# An antibody Fv against ferrous iron transport protein A

The starting design is an antibody Fv that sits across a helix, several strands and the adjoining loops of ferrous iron transport protein A from Neobittarella massiliensis.

Target: MRAKELPARTLRDLRPGQSGRVGEVGGSGPLRTRLLELGLTPGVRVLVKKVAPFGDPIEISLRGYVLSLRKSQAQEITLAGR

Starting design: VH: EVKLQESGPSLVKPSQTLSLTCSVTGDTITVGFWSWIRQFPGNRLEYMGFVNALGHTQYNPSLKSRISITRDTSKNQYYLDLNSVTTEDTAVYYCANGQLEYWGQGTTVTVSS VL: DIELTQSPATLSVTPGNSVSISCRASQSLREGDDVHMLFWYQQKSHESPRLLIKYADELESGIPSRFSGSGSGTDFTLSINSVETEDLAVYFCQQDLTPHWTFGGGTKLEIK

The two are predicted to dock like this:
């Protein structure tokens, strides 16, 4: 979608090289628990490093360490400060 | 209400290891990042590093060879070890949560013969 | 490392007057949608630091409205409107743009 430059609302909306601060960590189950244990919590800075072909997975940096997320997971993570 | 409390010795001899404990109540250390910060005489603050629930750490480069931050999630505590201390390590040591919203009261550590 | 330079190092003010404290960063603290990764703390004697301002201009809950933050890029200001005697403290800026967080050297506010 590209009408005008729209602010990102979830982690999925960030492009490579963009960063944002986490608002809420949605979703459920073991992945959500693992993300919280890794420190993906409200206020933390996340940088999108790469997006694979077809937009999945998304590689992110969290305070210097790297992890991969599916688009469906990234859309459960809102960004603060819209 | 999240509370953090530092504990450990107030006097450490040069060349020894400084070991401190942060006890957390009102929240669990299984979520987020958990930090150590110190404040030297003259007010200068230095961020020392953090640990997360899985034991991942990141350290201030100036301390990298001497610092270790660990945790014990079953006790809801995390720890600072600083090796080979000198008088320049004399400071007030604070623990704080990852966004530095909640700080402990601080503990004064003097490094002296 | 991102260096933060605060000025002045010390200032003295009569209650009721206003003050401004400067924090200059060695590189831009802007991230994304004009969010600035600069935070202000107050530290009273014998206490731990207290968070005052988030993201350069967002007042932390429970902090009096006489405190405000402004600035962008590399230049930031903490303002105290109508200083009160309880505002006697050292004030620090802190950057949260890089994983290695750094603090400014502090500004000591004295009350006449």
């Amino acid at each position: 979608m590209r009408a005008k430059e729209l602010p990102a609302r979830t982690l999925r909306d960030l492009r490579p090289g963009q960063s944002g601060r986490v608002g809420e960590v949605g979703g459920s189950g073991p992945l959500r628990t693992r993300l919280l244990e890794l420190g993906l919590t409200p206020g933390v800075r996340v940088l999108v490093k790469k997006v694979a072909p077809f937009g999945d997975p998304i590689e992110i940096s969290l305070r210097g360490y790297v992890l991969s997320l599916r688009k469906s997971q990234a859309q459960e993570i809102t960004l603060a400060g819209r | 209400e999240v509370k953090l409390q530092e504990s450990g010795p107030s006097l450490v001899k040069p060349s020894q290891t400084l070991s401190l404990t942060c006890s957390v109540t009102g929240d669990t250390i299984t979520v987020g990042f958990w930090s150590w910060i110190r404040q030297f005489p003259g007010n200068r603050l230095e961020y020392m590093g953090f640990v997360n629930a899985l034991g991942h750490t990141q350290y201030n480069p100036s301390l990298k060879s001497r610092i270790s931050i660990t945790r014990d999630t079953s006790k809801n505590q995390y720890y600072l070890d600083l090796n080979s201390v000198t008088t320049e390590d004399t400071a007030v040591y604070y623990c704080a949560n990852g966004q530095l919203e909640y700080w402990g009261q601080g503990t004064t550590v003097t490094v002296s013969s | 490392d991102i260096e933060l330079t605060q000025s002045p190092a010390t200032l003295s003010v009569t209650p009721g007057n206003s003050v401004s404290i400067s924090c200059r960063a060695s590189q831009s603290l802007r991230e994304g949608d004009d969010v600035h990764m600069l935070f202000w703390y107050q530290q009273k004697s014998h206490e731990s630091p207290r968070l005052l301002i988030k993201y350069a201009d967002e007042l932390e809950s429970g902090i009096p409205s006489r405190f405000s933050g402004s600035g962008s890029g590399t230049d930031f200001t903490l303002s105290i409107n109508s200083v009160e005697t309880e505002d006697l403290a050292v004030y620090f800026c802190q950057q949260d743009l890089t994983p290695h967080w750094t603090f400014g050297g502090g500004t000591k506010l004295e009350i006449k």

All structures and binding outcomes here are computed, not measured. Numbering is sequential along each chain.

Heavy-chain CDR-H1 and CDR-H2 hydrogen-bond to the backbone of the target's helical residues L36, E37 and L38. Aromatic residues from both chains surround target R63, while the light chain reaches target S19, R21 and R45 on the strands. Each variant is made from the incumbent, the best design so far.

## The helix and the light-chain loops

Heavy-chain T30S+A53G is predicted to improve binding. Position 30 still only grazes the target, and G53 keeps the backbone hydrogen bond to target E37 while giving up alanine's packing against it. A smaller residue may sit more easily against the helix, though neither substitution is tested alone. Both carry forward.

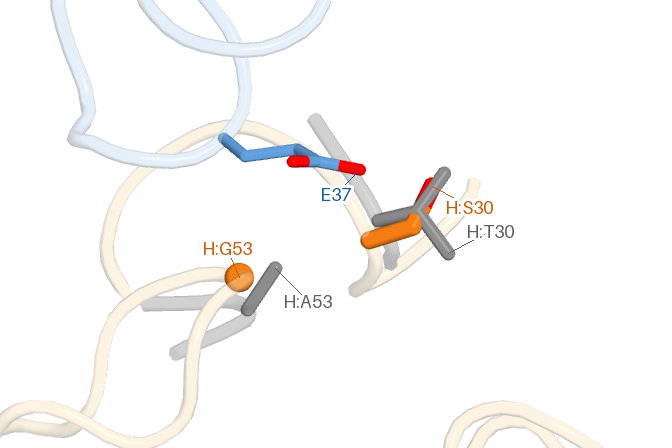
Heavy-chain T30S+A53G beside target E37, with old side chains gray, new ones orange and the target blue. These views use one predicted model apiece and draw its polar contacts as dashes; a bond that most other predictions lack is treated as absent in the text.

Light-chain R30Y+D96G ranks lower than the incumbent. Neither position holds a steady target contact before or after, so the contacts leave the loss unexplained.

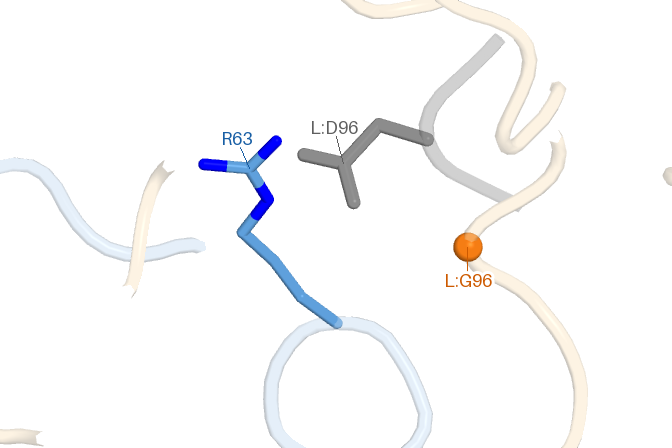
Light-chain D96G with target R63.

Heavy-chain L54G with light-chain G32A+D33E+Y55V is predicted to impair binding. Heavy-chain G54 gains a backbone hydrogen bond to target E37 but loses leucine's packing along the helix. Light-chain V55 keeps target R45 and loses R21, while positions 32 and 33 remain marginal. The lost packing plausibly outweighs the hydrogen bonds gained.

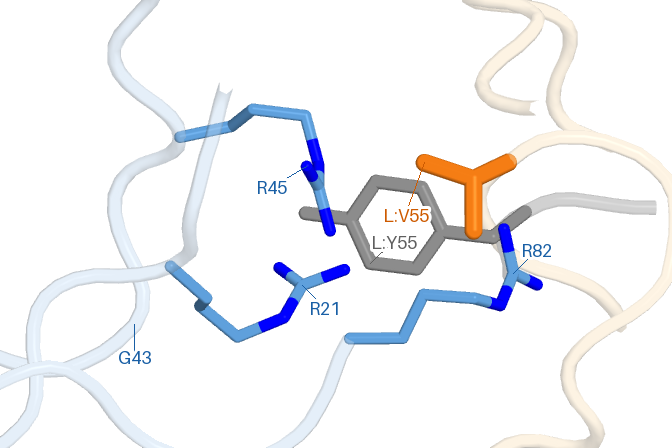
Light-chain Y55V with target R21, G43, R45 and R82.

## The heavy-chain hydrogen bonds and their surroundings

Heavy-chain V31I+G98Y with light-chain E31H ranks far lower, and the Fv can no longer be placed reliably. In the incumbent, heavy-chain V31 rests on target L36, light-chain E31 on target S19, and the heavy-chain G98 backbone hydrogen-bonds to target R63. Tyrosine may not fit where that glycine sits.

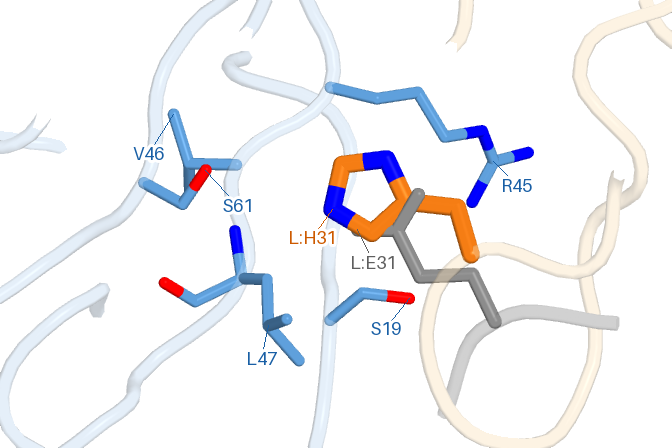
Light-chain E31H with target S19, R45, V46 and L47.

Heavy-chain G32L+N52Y+G98E with light-chain E58W is expected to hurt greatly, and yields no dependable complex. The original heavy-chain residues hydrogen-bond to target L36, L38 and R63, and light-chain E58 forms salt bridges with target R21 and R82. Added bulk and lost charge pairing are both possible causes.

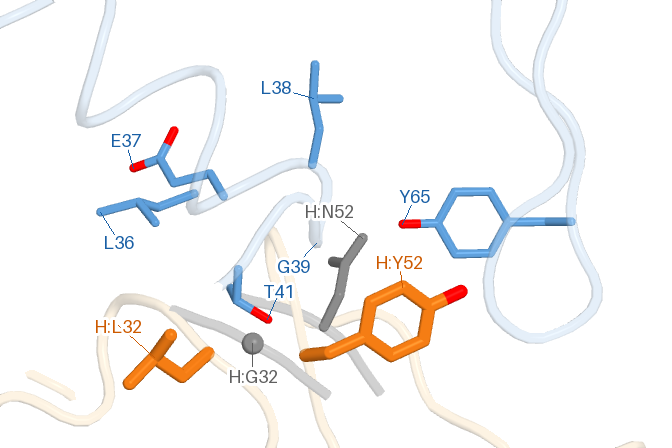
Heavy-chain G32L+N52Y with target L36, E37, L38 and Y65.

For heavy-chain N52W+Q99D with light-chain Y55E, the predicted effect is strongly negative. The substitutions replace heavy-chain amides that bond to the backbone of target L38 and G43, and a light-chain ring lying against target R21 and R45. The resulting arrangement is too uncertain to interpret.

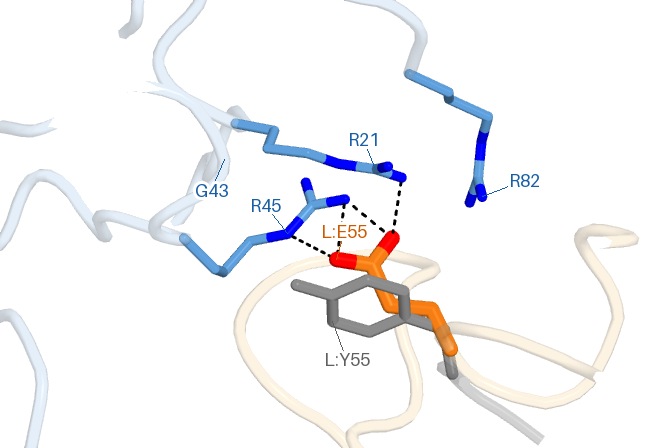
Light-chain Y55E with target R21, R45 and R82.

Heavy-chain L54F with light-chain G32H+E58A+P99I is predicted to bind much more weakly. Heavy-chain L54 packs along the helix in the incumbent, whereas light-chain G32 and P99 only skim the target. Alanine cannot keep the salt bridges of light-chain E58, but without a trustworthy structure the cause remains open.

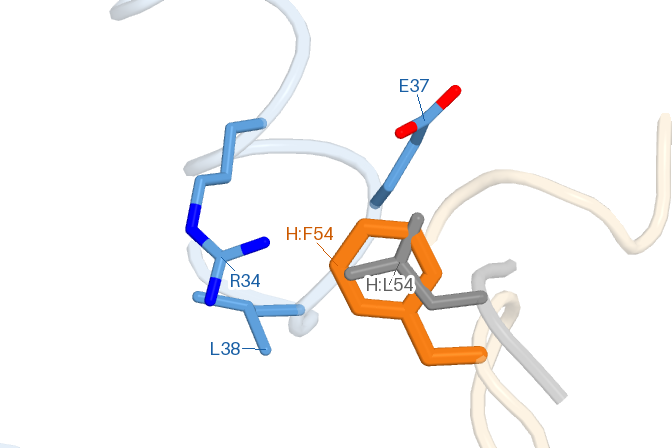
Heavy-chain L54F with target R34, E37 and L38.

Heavy-chain G32K+G53S+L54A ranks far lower, with no well-defined binding mode. Both glycines bond backbone to backbone with the helix, at target L36 and E37. Side chains there may hinder that approach, and alanine offers less packing surface than leucine.

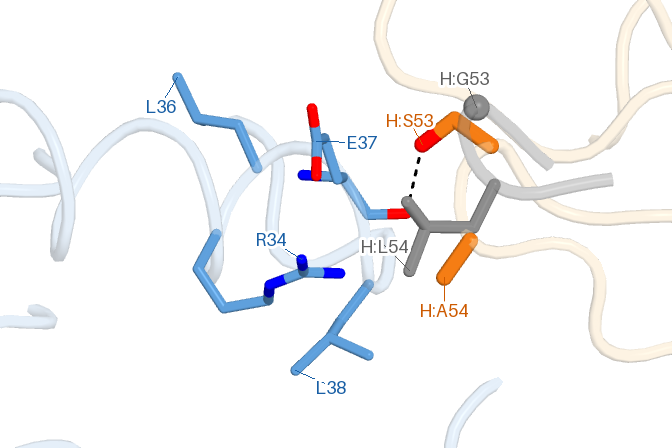
Heavy-chain G53S+L54A with target R34, L36, E37 and L38.

## CDR-H1 and CDR-L1

Heavy-chain S30I+V31L is predicted to impair binding severely. Both new side chains press against target E37, and L31 retains valine's contact with target L36. Covering a carboxylate with hydrocarbon may be costly, but the contacts, which increase, do not readily explain the drop.

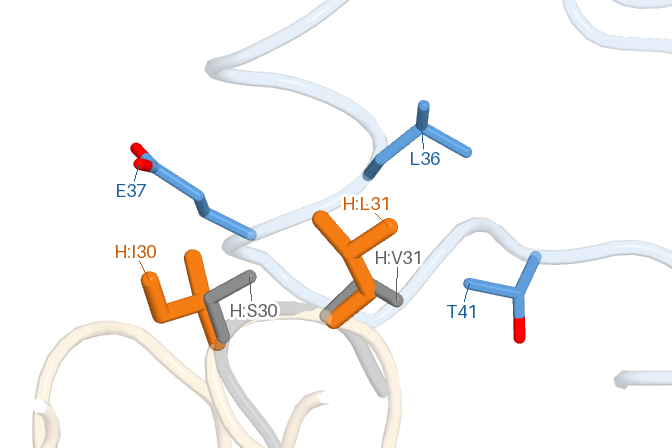
Heavy-chain S30I+V31L with target L36, E37 and T41.

Light-chain G32V+V35A is expected to hurt substantially. V32 packs against target G17 and Q18, where glycine hardly made contact, but A35 loses valine's hold on target R45. Light-chain Y55 also leaves that arginine. Light-chain E31 gains a salt bridge to it, which apparently does not compensate.

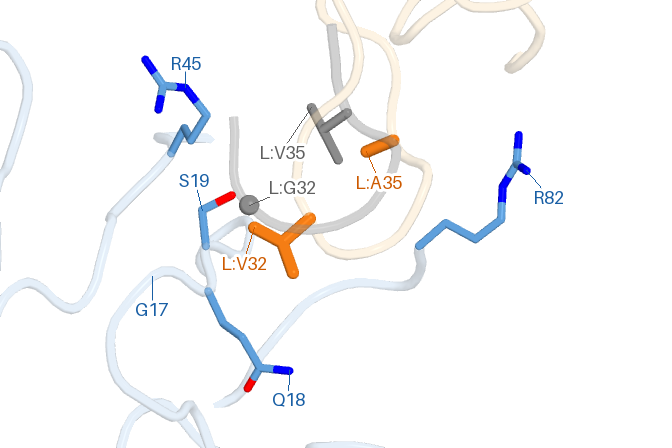
Light-chain G32V+V35A with target G17, Q18, R45 and R82.

Heavy-chain I29V with light-chain E31F+W101Q is predicted to bind more tightly and becomes the incumbent. Where glutamate packed only against target S19, light-chain F31 spreads over S19, R45, V46 and L47 and adds a backbone hydrogen bond to S19. This partly nonpolar patch plausibly suits a ring. Light-chain Q101 largely gives up tryptophan's packing on target R63, which gains a salt bridge to light-chain D96. Heavy-chain position 29 still makes no steady contact. The credit cannot be assigned to one substitution.

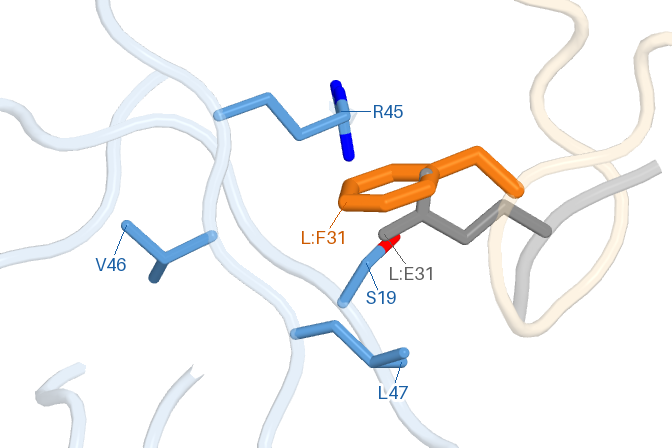
Light-chain E31F with target S19, R45, V46 and L47.

## CDR-H3 and the target's arginines

Heavy-chain V31A+N52T+Q99D ranks far lower. A31 keeps target L36 but loses T41. Heavy-chain T52 touches target Y65 in place of asparagine's hydrogen bond and packing at target L38, and heavy-chain D99 trades packing on target G43 for a salt bridge with R63. The loosened grip on the helix may outweigh that new pairing.

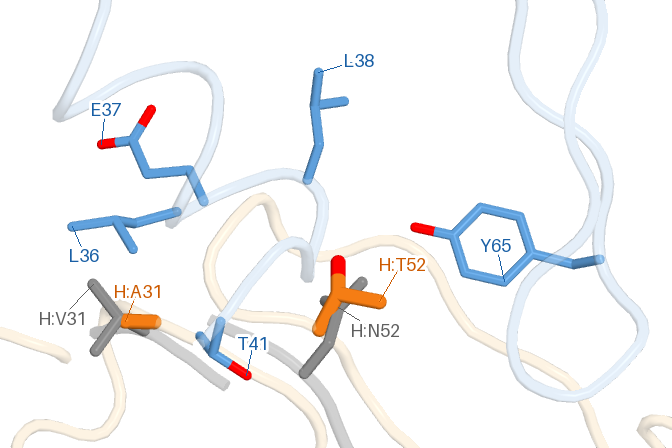
Heavy-chain V31A+N52T with target L36, L38, T41 and Y65.

For heavy-chain V31K+Q99N with light-chain Y55D+L97A, the predicted effect is positive, and all four carry forward. Heavy-chain N99 hydrogen-bonds to target R63 and the G43 backbone, where glutamine only packed against G43. Light-chain D55 replaces tyrosine's packing on target R21 with salt bridges to R21 and R45 and a backbone hydrogen bond to R82. These polar gains probably contribute, though neither is isolated. Heavy-chain K31 keeps target L36 but sits near the like charge of target R32, and light-chain position 97 remains without steady contact.

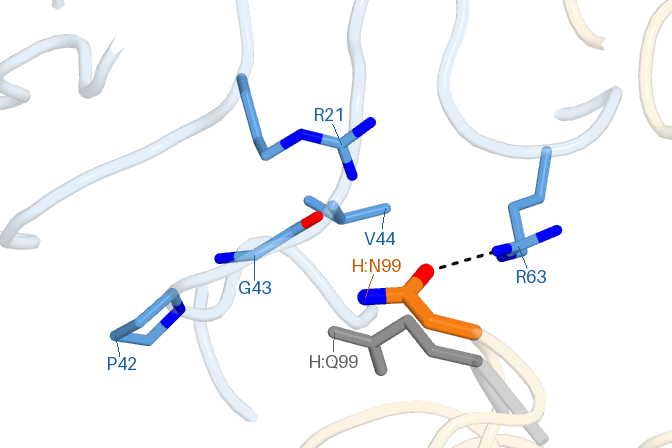
Heavy-chain Q99N with target G43, V44 and R63.

Heavy-chain G98E with light-chain D33L is predicted to bind far more weakly. Light-chain L33 preserves aspartate's backbone bond and packing with target G17, whereas heavy-chain E98 loses glycine's backbone bond to target R63. The glycine substitution is therefore the likelier cause, despite placing an acid near an arginine.

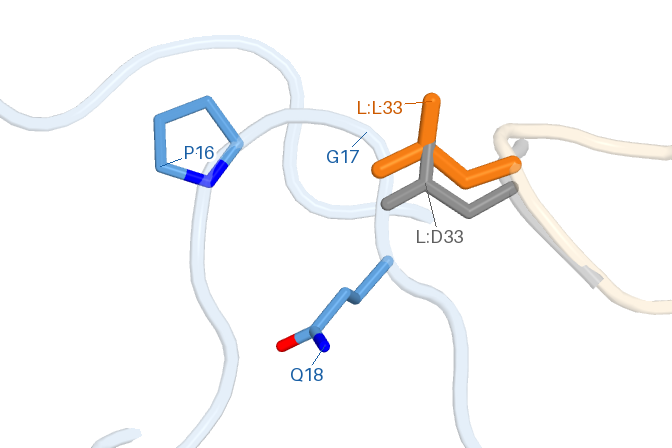
Light-chain D33L with target P16, G17 and Q18.

## The aromatic contacts and CDR-L2

Heavy-chain K31R+F33I with light-chain D55F is expected to hurt considerably. Heavy-chain R31 makes the same contacts as lysine, but I33 loses phenylalanine's reach to target L62, and heavy-chain F50 comes off target R63. Light-chain F55 merely packs against the arginines that aspartate paired with. Poorer packing and lost salt bridges may both matter.

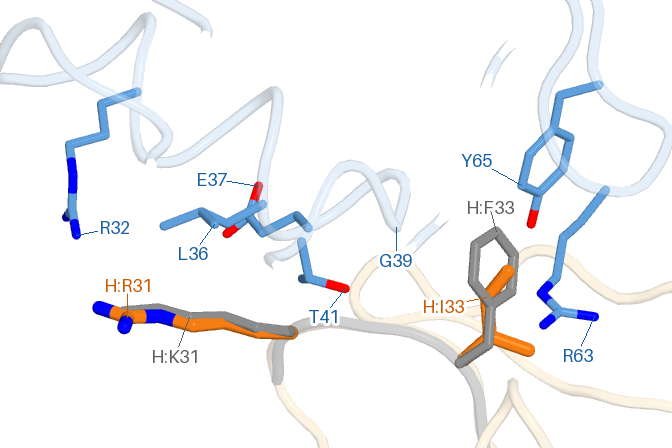
Heavy-chain K31R+F33I with target R32, L36, G39 and R63.

Heavy-chain F50Y+N52E with light-chain D55M has a large negative predicted effect and leaves the Fv's placement uncertain. In the incumbent, heavy-chain F50 lies against target R63 and Y65. Glutamate lacks the amide with which heavy-chain N52 can bond to target L38, and methionine cannot form the light-chain D55 salt bridges, so several losses may combine.

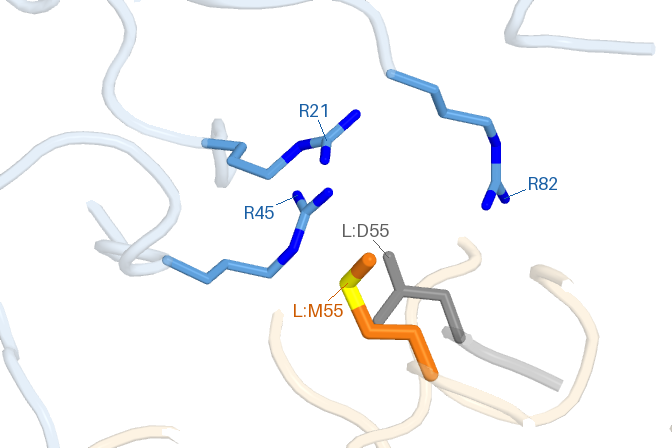
Light-chain D55M with target R21, R45 and R82.

Heavy-chain F50L+G53D with light-chain F31Y+E58K ranks far lower, with no reliable structure to inspect. It alters the rings that meet target R63 and L47, while light-chain E58 has no steady contact to lose. Heavy-chain D53 might be repelled by target E37, glycine's backbone partner.

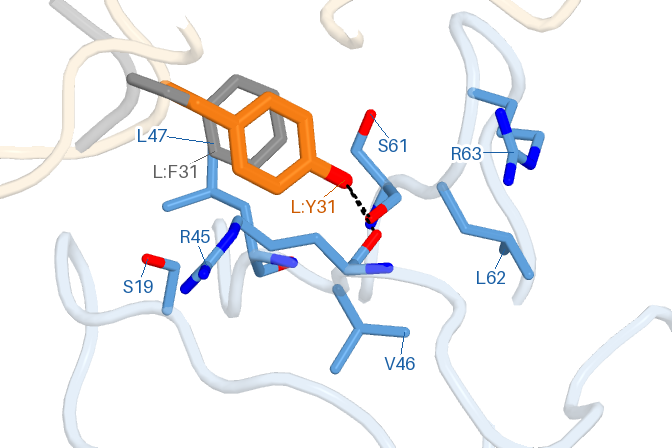
Light-chain F31Y with target S19, R45, V46 and L47.

## The whole interface

The best design carries heavy-chain I29V+T30S+V31K+A53G+Q99N and light-chain E31F+Y55D+L97A+W101Q. It ranks far higher than the start, and its interface is predicted with confidence.

Final design: VH: EVKLQESGPSLVKPSQTLSLTCSVTGDTVSKGFWSWIRQFPGNRLEYMGFVNGLGHTQYNPSLKSRISITRDTSKNQYYLDLNSVTTEDTAVYYCANGNLEYWGQGTTVTVSS VL: DIELTQSPATLSVTPGNSVSISCRASQSLRFGDDVHMLFWYQQKSHESPRLLIKDADELESGIPSRFSGSGSGTDFTLSINSVETEDLAVYFCQQDATPHQTFGGGTKLEIK

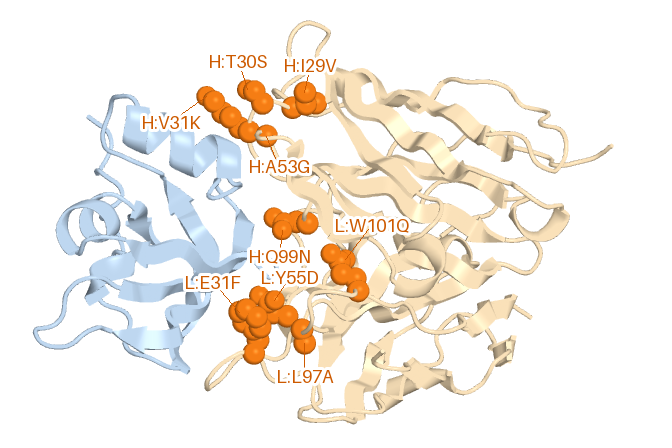
The final complex, with the target pale blue, the binder pale orange and side chains that differ from the start as orange spheres.

Along the target's helix, the predictions favor a close backbone approach: glycines at heavy-chain 32 and 53, asparagine at 52 to bond with target L38, and leucine at 54 for packing. Around target R63, they favor the rings of heavy-chain F33 and F50, hydrogen bonds from heavy-chain G98 and N99, and the acid of light-chain D96. On the strands, they favor phenylalanine at light-chain 31, valine at 35, and aspartate at 55 to pair with target R21 and R45.

Because substitutions always come in groups, these preferences are inferences. The predictions argue against enlarging the heavy-chain interface glycines, replacing heavy-chain N52 or L54, and removing the charge of light-chain D55. They favor adding packing or salt bridges where the existing hydrogen bonds to the target's backbone can survive.